# Designing an antibody Fv against an MGMT family protein

The target, an MGMT family protein: MSDFAGRVYDLLLKVPEGKVTTYKVLAEMLGTKAYRAVGQVLKRNPDAPKVPCHRVVNSDGRLGGFMGERDGEAIEKKINLLRKEGVVVKDGQVMRFEKLLWKGEEKE

The starting Fv, with heavy and light chains each numbered sequentially: VH: QVQLQQSGPELEKPGASVKISCKASGYTFTNSTMNWVKQSHGKSLEWIGLIYVGNGFTSYNQKFRGKATLTVDKSSSTAYMDLLSLTSEDSAVYFCARHEIGSFLKEYWGSGTPVTVSS VL: DIELTQSPAIMSASPGEKVTMTCSASSSVIIVHWYQQKSGTSPKRWIYDTSNLDSGVPGRFSGSGSGNSYSLTISSVEAEDDATYYCQQVLNQPITFGSGTKVEIK

The predicted pose of the binder on its target:
């Protein structure tokens, strides 16, 4: 496991239940614009959902993939995990995205 | 725009402590990191650690744990670094550097605070 | 810690010459950043994510590399390029900087 992957997972563990974050926020908190590299690390997450990669969405609030897949079964699993945390997804879009977006601030 | 003003030069004796400040001026943003970097005379740069301004969470280079402590005062937009138990090996210039989350190209550096530890 | 070894440590060049410097990592990194530091000043980020020029950086600069090996090239040096250049990796803890390459323009 690369140190980069470990840093991504450690940062992701700080994203509160009921919040979402983005590939952009994670990458930029790590000092890079390598959003695709963050995506590859999330694809290989060995401990989902304990390491909550389901809380990572695109910068516009659309879901994107889950565990390297974009098929209906994988997406439905991501939606269900988010729904259990009080995050509503409609037509592939996180509802109230701007309010639920975590950018490294403290939980309120 | 954002400017980082660091406190002035320090001359200290071994065993003393020093507190270096880095004041941000301009529009206040909480979504940023403040990094601290050491540069010994004529040598490369060493990353000391960072603090997330919004929540005070810190990450340290293990080499500097117990030596450096990073804090932030949001009301004055000032970041601080305390250096403890100074030795001659702590003589260096110390920089603060601010990185904006969401505006990656906005990176700001302070001018540096020289610290000299005499015998 | 990931050690970044830069070569050469010091080089001289005349205006108009092509300059290439390298940054060798002790284990694979995904990207490096490059910083320029002029004497008596703070470092300034010059190239980010291996190959992207930061704001205001002249087009004569370029960066490349992958894995363990990265380079910065100045296609035709100018007097203002007299500085020390540092590579940096940020994706592995702790963040580390290279040993530096000092470029002296005659």

All structures and binding outcomes here are computed predictions, and none has been measured.

## Heavy Y52G, I101A and G102A

Q: Heavy Y52 and I101 rest against target M29, and the heavy G102 backbone hydrogen-bonds to target E28. Should I expect these replacements to leave binding intact, or change it?

A: Expect a change, much for the worse. No reliable pose emerges, and the starting Fv remains the parent. Lost hydrophobic cover over target M29 is a plausible cause.

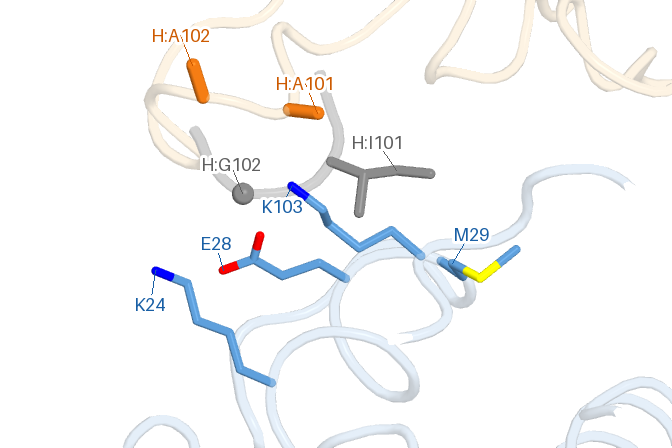
Heavy I101A and G102A laid onto the parent's pose, with old side chains gray, new ones orange, and target K24, E28, M29 and K103 blue. Dashes in these pictures mark polar contacts in a single prediction; only those that persist from model to model count as bonds in the text.

## Heavy G102S, light Y48P and D49N

Q: Heavy G102 hydrogen-bonds to target E28, light Y48 leans on target K33, and light D49 hydrogen-bonds to target T32 and K33. Claim: this design and the parent bind about equally. True or false?

A: False; it is predicted to bind far worse and is dropped. Its placement is uncertain, but proline may distort the light framework while removing an aromatic contact.

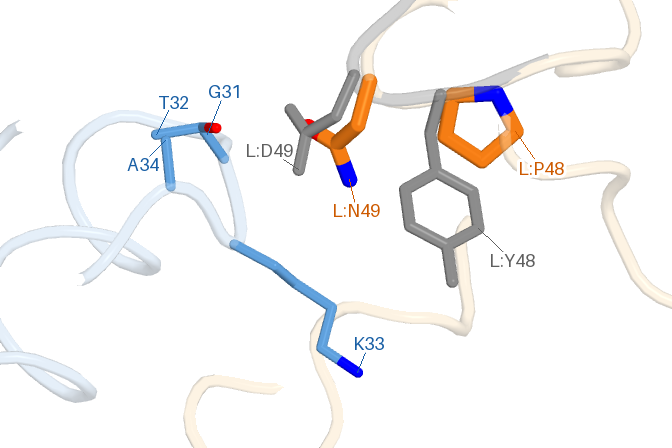
Light D49N and Y48P laid onto the parent's pose, beside target T32 and K33.

## Heavy G102T

Q: Heavy G102 meets target E28 through a backbone hydrogen bond. What happens to binding with threonine here?

A: It likely stays put, so the parent stands. The threonine only grazes target E28, while light N92 and Q93 gain hydrogen bonds to the backbone of target F4 and S2, perhaps offsetting the loss.

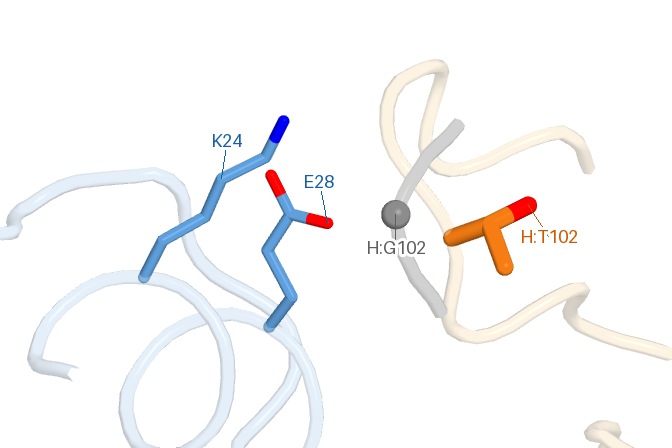
Heavy G102T near target K24 and E28.

## Heavy Y52S and F104S, light Y48Q

Q: Heavy Y52 touches target M29, heavy F104 lies across target E28 and G31 to K33, and light Y48 meets target K33. Would these replacements strengthen the grip?

A: No, the predicted grip is far weaker, and the parent stays. With no dependable pose, one can only infer that removing three aromatic rings costs too much packing.

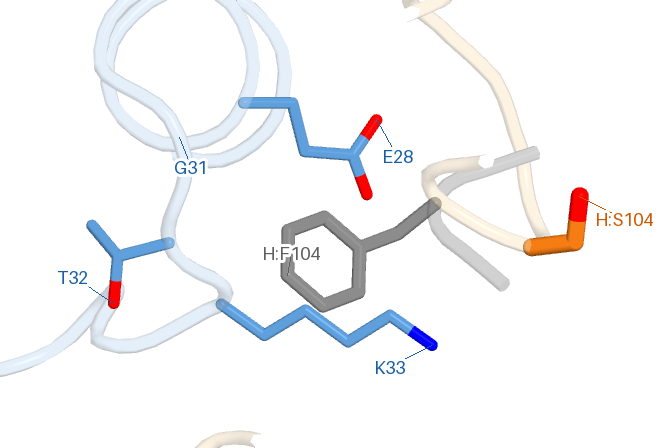
Heavy F104S with target E28, G31, T32 and K33.

## Heavy F104P, light I31L and Q93E

Q: Heavy F104 covers target E28 and G31 to K33. Light I31 skims target T32, and light Q93 skims target D3 and R7. Do these replacements help or hurt?

A: They hurt predicted binding and are not kept. The complex cannot be modelled with confidence; proline may bend heavy CDR3 unfavorably.

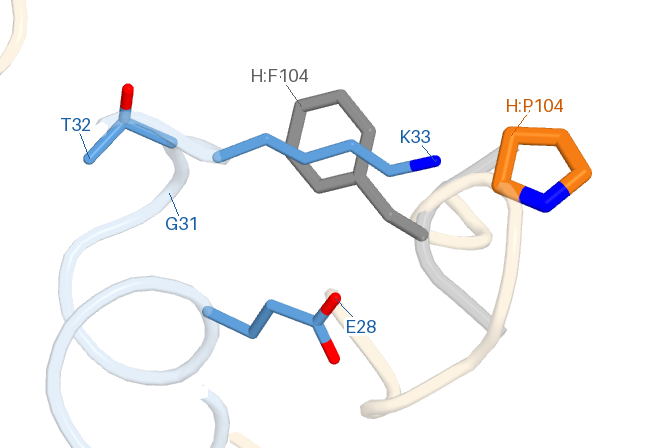
Heavy F104P with target E28, G31, T32 and K33.

## Heavy F57G, light I31L and Q93E

Q: Heavy F57 rests on target K14, while light I31 and Q93 brush target T32, D3 and R7. Should I expect these replacements to leave binding intact, or change it?

A: Expect a change, much for the better. This becomes the parent. Light E93 forms a salt bridge with target R7 and a backbone hydrogen bond with target S2. Light L31 stays peripheral, heavy G57 has no stable contact, and heavy Y52 now reaches target L11.

The charge pair probably helps. However, the previous design had both light replacements too, so the accompanying heavy replacement matters.

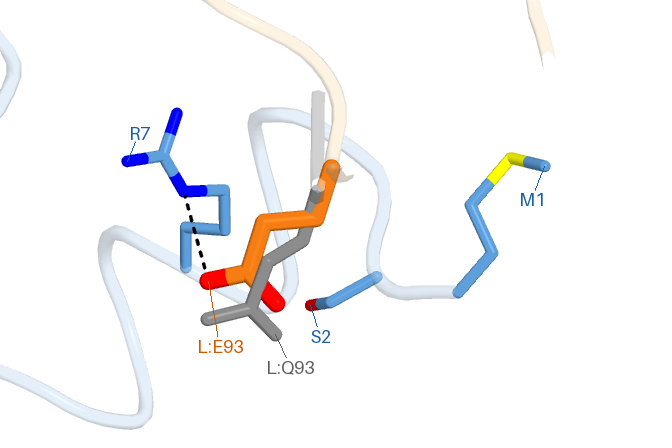
Light Q93E with target M1, S2 and R7.

## Heavy F104D

Q: The ring of heavy F104, in CDR3, lies against target E28, G31, T32 and K33. Claim: the aspartate design and the parent bind about equally. True or false?

A: False; it is predicted to bind better and becomes the parent. Heavy D104 forms salt bridges with target K24 and K33, while heavy L105 takes over the packing against target E28, G31 and T32. Attraction to the lysines apparently outweighs repulsion from nearby target E28.

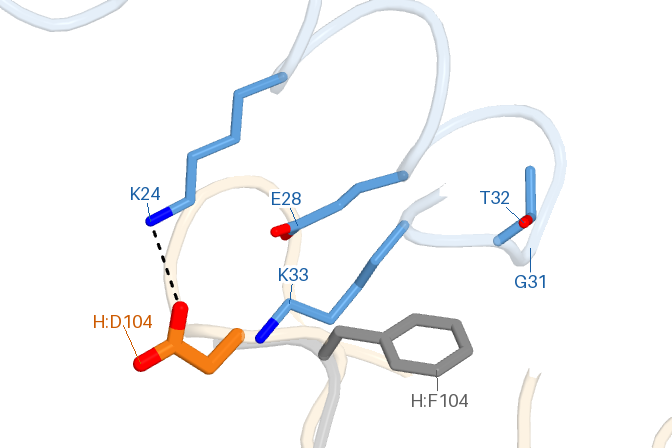
Heavy F104D with target K24, E28 and K33.

## Heavy G54L and D104G, light E93R

Q: Heavy G54 bonds backbone to backbone with target E106, heavy D104 pairs with target K24 and K33, and light E93 engages target S2 and R7. What happens to binding after these replacements?

A: It likely goes down sharply, and the parent stays. The pose shifts, heavy L54 loses hold of target E106, and light R93 puts positive charge beside target R7. That repulsion and the missing salt bridges probably contribute.

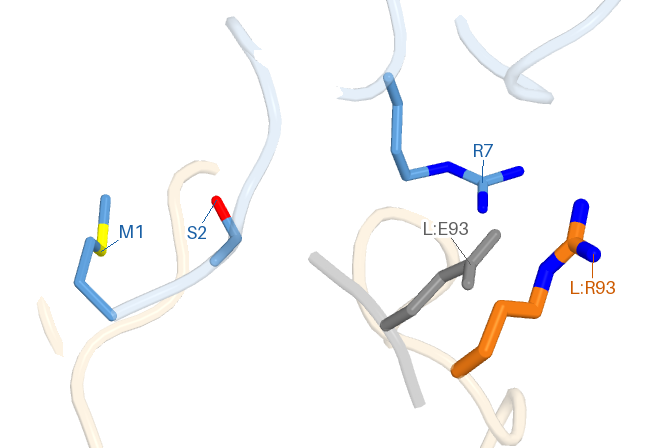
Light E93R with target M1, S2 and R7.

## Heavy Y52F and L105I, light D49I

Q: Heavy Y52 touches target L11 and M29, heavy L105 lines target E28 and G31 to K33, and light D49 hydrogen-bonds to target T32 and K33. Would these replacements strengthen the grip?

A: No, the computed grip weakens greatly, and the design is discarded. No trustworthy pose shows why, though an isoleucine side chain cannot supply the hydrogen bonds of light D49.

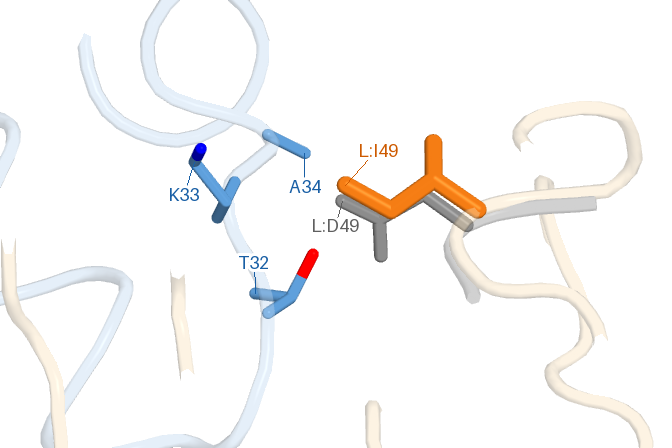
Light D49I laid onto the parent's pose, beside target T32, K33 and A34.

## Heavy L50F

Q: Heavy L50, in CDR2, only just reaches target R7. Does phenylalanine help or hurt?

A: It hurts predicted binding, so leucine stays. The ring still only grazes target R7. Light V90 gains contact with target G31, but heavy CDR2 loses its contact with target L11 and backbone bonds to target G104 and E106. The extra bulk may displace that CDR.

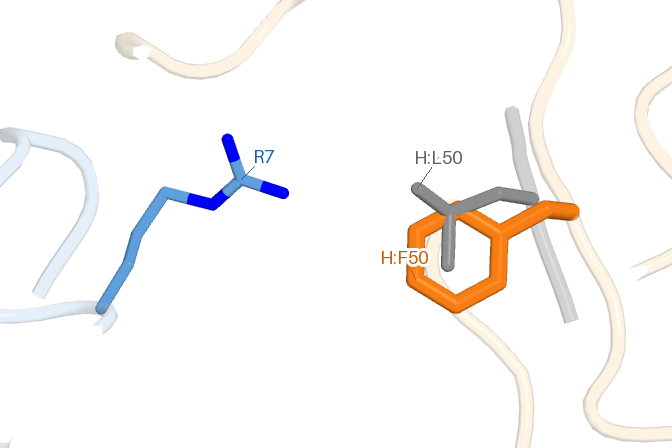
Heavy L50F near target R7.

## Heavy Y52L, H99Q and I101V

Q: Heavy Y52 contacts target L11 and M29, heavy H99 hydrogen-bonds to the target E28 backbone, and heavy I101 meets target V25 and M29. Should I expect these replacements to leave binding intact, or change it?

A: Expect a change for the worse; the parent stands. Heavy L52 trades target L11 for K14, and heavy Q99 lacks the hydrogen bond. Either could be responsible, while heavy V101 keeps its partners and adds target E28.

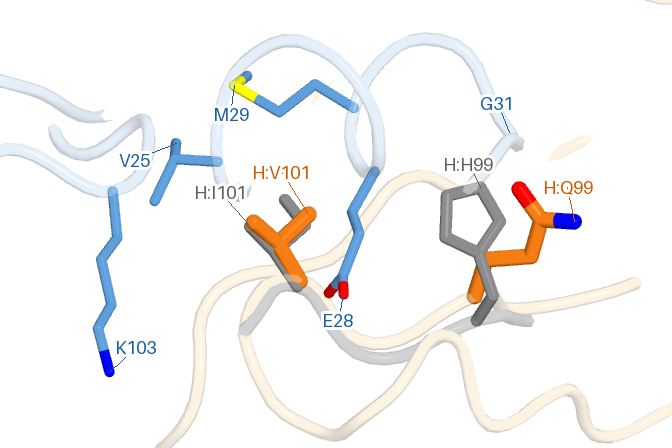
Heavy I101V and H99Q with target V25, E28, M29 and G31.

## Heavy Y52L and G54P, light L91V

Q: Heavy Y52 sits against target L11 and M29, heavy G54 bonds to target E106, and light L91 engages target F4, R7 and T32. Claim: this design and the parent bind about equally. True or false?

A: False; modelled binding is far worse, and the parent stays. Heavy L52 keeps only target M29, and light V91 only target F4. Hydrogen bonds to target G104 and E106 vanish, possibly because proline constrains the heavy CDR2 backbone.

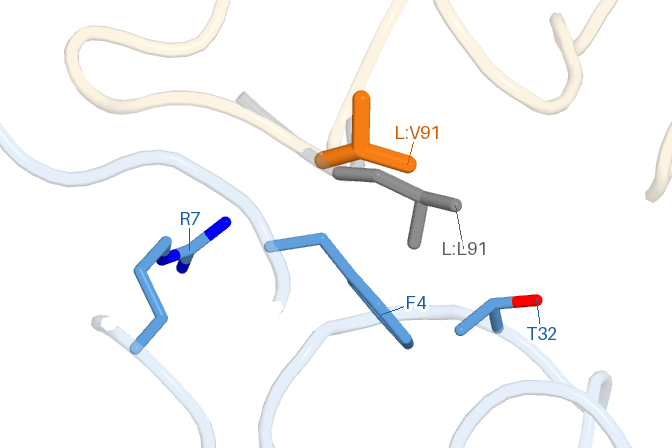
Light L91V with target F4, R7 and T32.

## Heavy D104A, light H33N and Y48L

Q: Heavy D104 pairs with target K24 and K33, light H33 hydrogen-bonds to the target G31 backbone, and light Y48 leans on target K33. What happens to binding in this design?

A: It likely falls steeply, so nothing is carried forward. Light L48 still reaches target K33, which points toward the lost salt bridges and the lost bond to target G31 as causes.

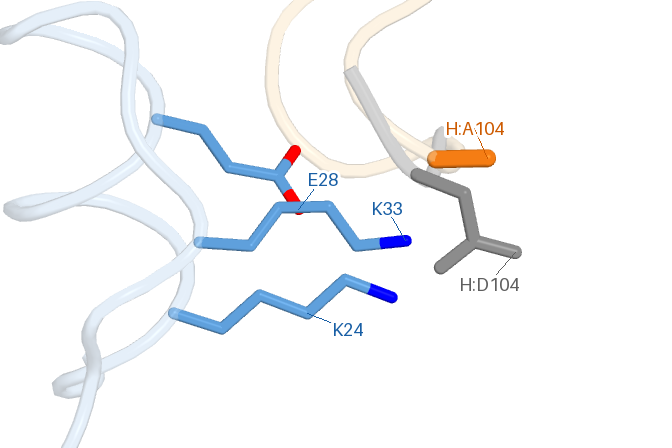
Heavy D104A with target K24, E28 and K33.

## Heavy T33V

Q: Heavy T33, in CDR1, makes glancing contact with target M29. Would valine strengthen the grip?

A: Yes, it strengthens predicted binding, giving a new parent. Heavy V33 settles against target M29. Valine resembles threonine in shape but has a methyl in place of the hydroxyl, which probably suits the nonpolar methionine.

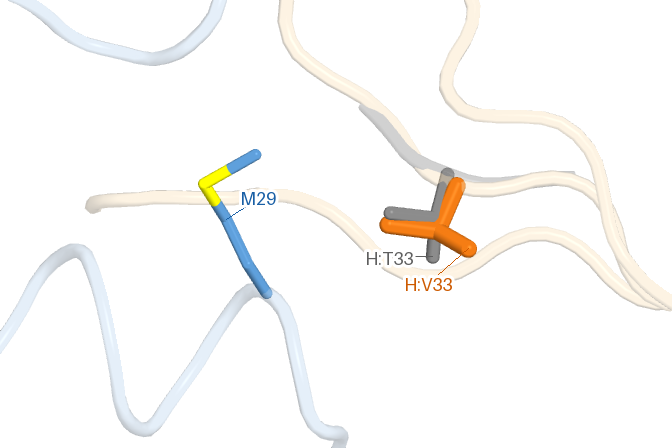
Heavy T33V beside target M29.

## Heavy N31Y and N55Y, light L91I

Q: Heavy N31 brushes target K103, heavy N55 hydrogen-bonds to target G104 and touches target E106, and light L91 engages target F4, R7 and T32. Do these replacements help or hurt?

A: They help predicted binding, and all pass into the parent. Heavy Y31 lies against target K103 and E105. Heavy Y55 spans target K14, G104 and E106 and keeps its backbone bond, while light I91 retains target F4 and R7. The broad tyrosine rings plausibly add useful packing, though no replacement is tested alone.

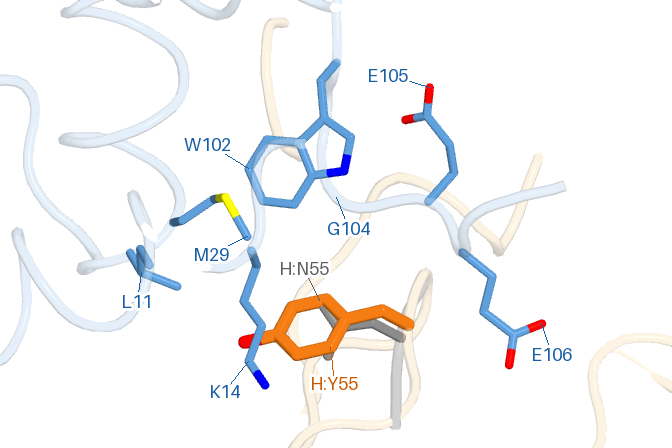
Heavy N55Y with target K14, G104 and E106.

## Heavy Y31M, Y52Q and G54Y

Q: Heavy Y31 contacts target K103 and E105, heavy Y52 covers target L11 and M29, and heavy G54 bonds to target E106. Should I expect these replacements to leave binding intact, or change it?

A: Expect a large change for the worse; the parent stays. No convincing pose results, so lost aromatic packing and crowding at heavy position 54 are only guesses.

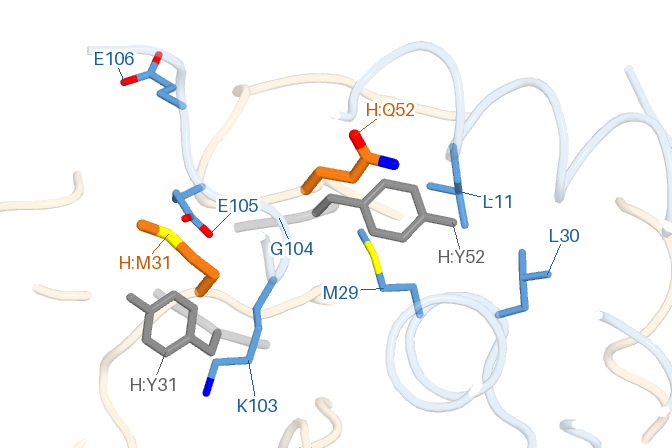
Heavy Y52Q and Y31M laid onto the parent's pose, near target L11, M29, K103 and E105.

## Heavy Y55N and D104V, light I91L

Q: Heavy Y55 spans target K14, G104 and E106, heavy D104 pairs with target K24 and K33, and light I91 meets target F4 and R7. Claim: this design and the parent bind about equally. True or false?

A: False; it is predicted to bind worse and is set aside. Light L91 regains target T32, but heavy N55 holds only target G104. Heavy V104 cannot form salt bridges, and heavy K74 loses one with target E106. Reduced packing and charge pairing may both count.

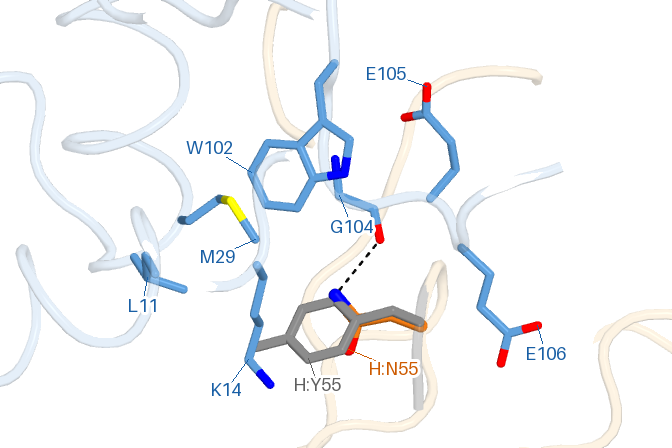
Heavy Y55N with target K14, G104 and E106.

## Heavy G102N

Q: Heavy G102 has no side chain and bonds to target E28 through its backbone. What happens to binding with asparagine here?

A: It likely stays put, and glycine is retained. Heavy N102 keeps the bond and adds contact with target K24, V25 and K103, but heavy D104 loses its salt bridge to target K24. The gain and loss may cancel.

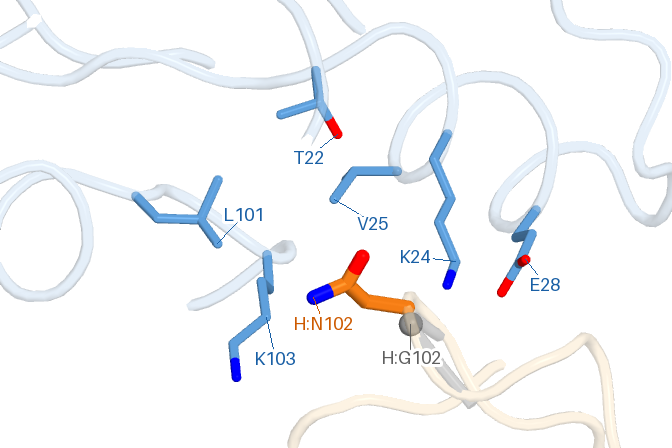
Heavy G102N with target K24, V25, E28 and K103.

## The final design and what the target wants

The best design carries heavy N31Y, T33V, N55Y, F57G and F104D with light I31L, L91I and Q93E. It is predicted to bind far better than the starting Fv, through a confidently modelled interface.

Its sequence: VH: QVQLQQSGPELEKPGASVKISCKASGYTFTYSVMNWVKQSHGKSLEWIGLIYVGYGGTSYNQKFRGKATLTVDKSSSTAYMDLLSLTSEDSAVYFCARHEIGSDLKEYWGSGTPVTVSS VL: DIELTQSPAIMSASPGEKVTMTCSASSSVILVHWYQQKSGTSPKRWIYDTSNLDSGVPGRFSGSGSGNSYSLTISSVEAEDDATYYCQQVINEPITFGSGTKVEIK

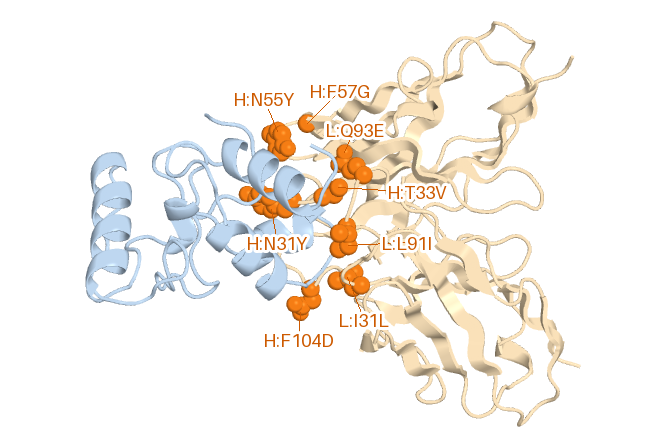
The final complex, with the target pale blue, the binder pale orange and side chains that differ from the start as orange spheres.

The predictions favor acidic side chains facing the target's basic ones: heavy D104 for target K24 and K33, and light E93 for target R7. They also favor hydrophobic cover over target M29 from heavy V33, Y52 and I101. Of these, heavy D104 and V33 have the clearest support, since each was introduced alone.

Around that core, the favored model places heavy Y31 and Y55 along the target's C-terminal tail, aliphatic light I30 and I91 against target F4, and heavy L105 over target G31 to K33. Polar light H33 and D49 hydrogen-bond to that same loop.

The predictions argue against extra bulk at heavy position 50, and show no gain from threonine or asparagine at heavy 102. With less certainty, because the replacements came in groups, they also disfavor prolines at the interface, positive charge facing target R7, and giving up heavy Y52, G54 or D104, or light D49.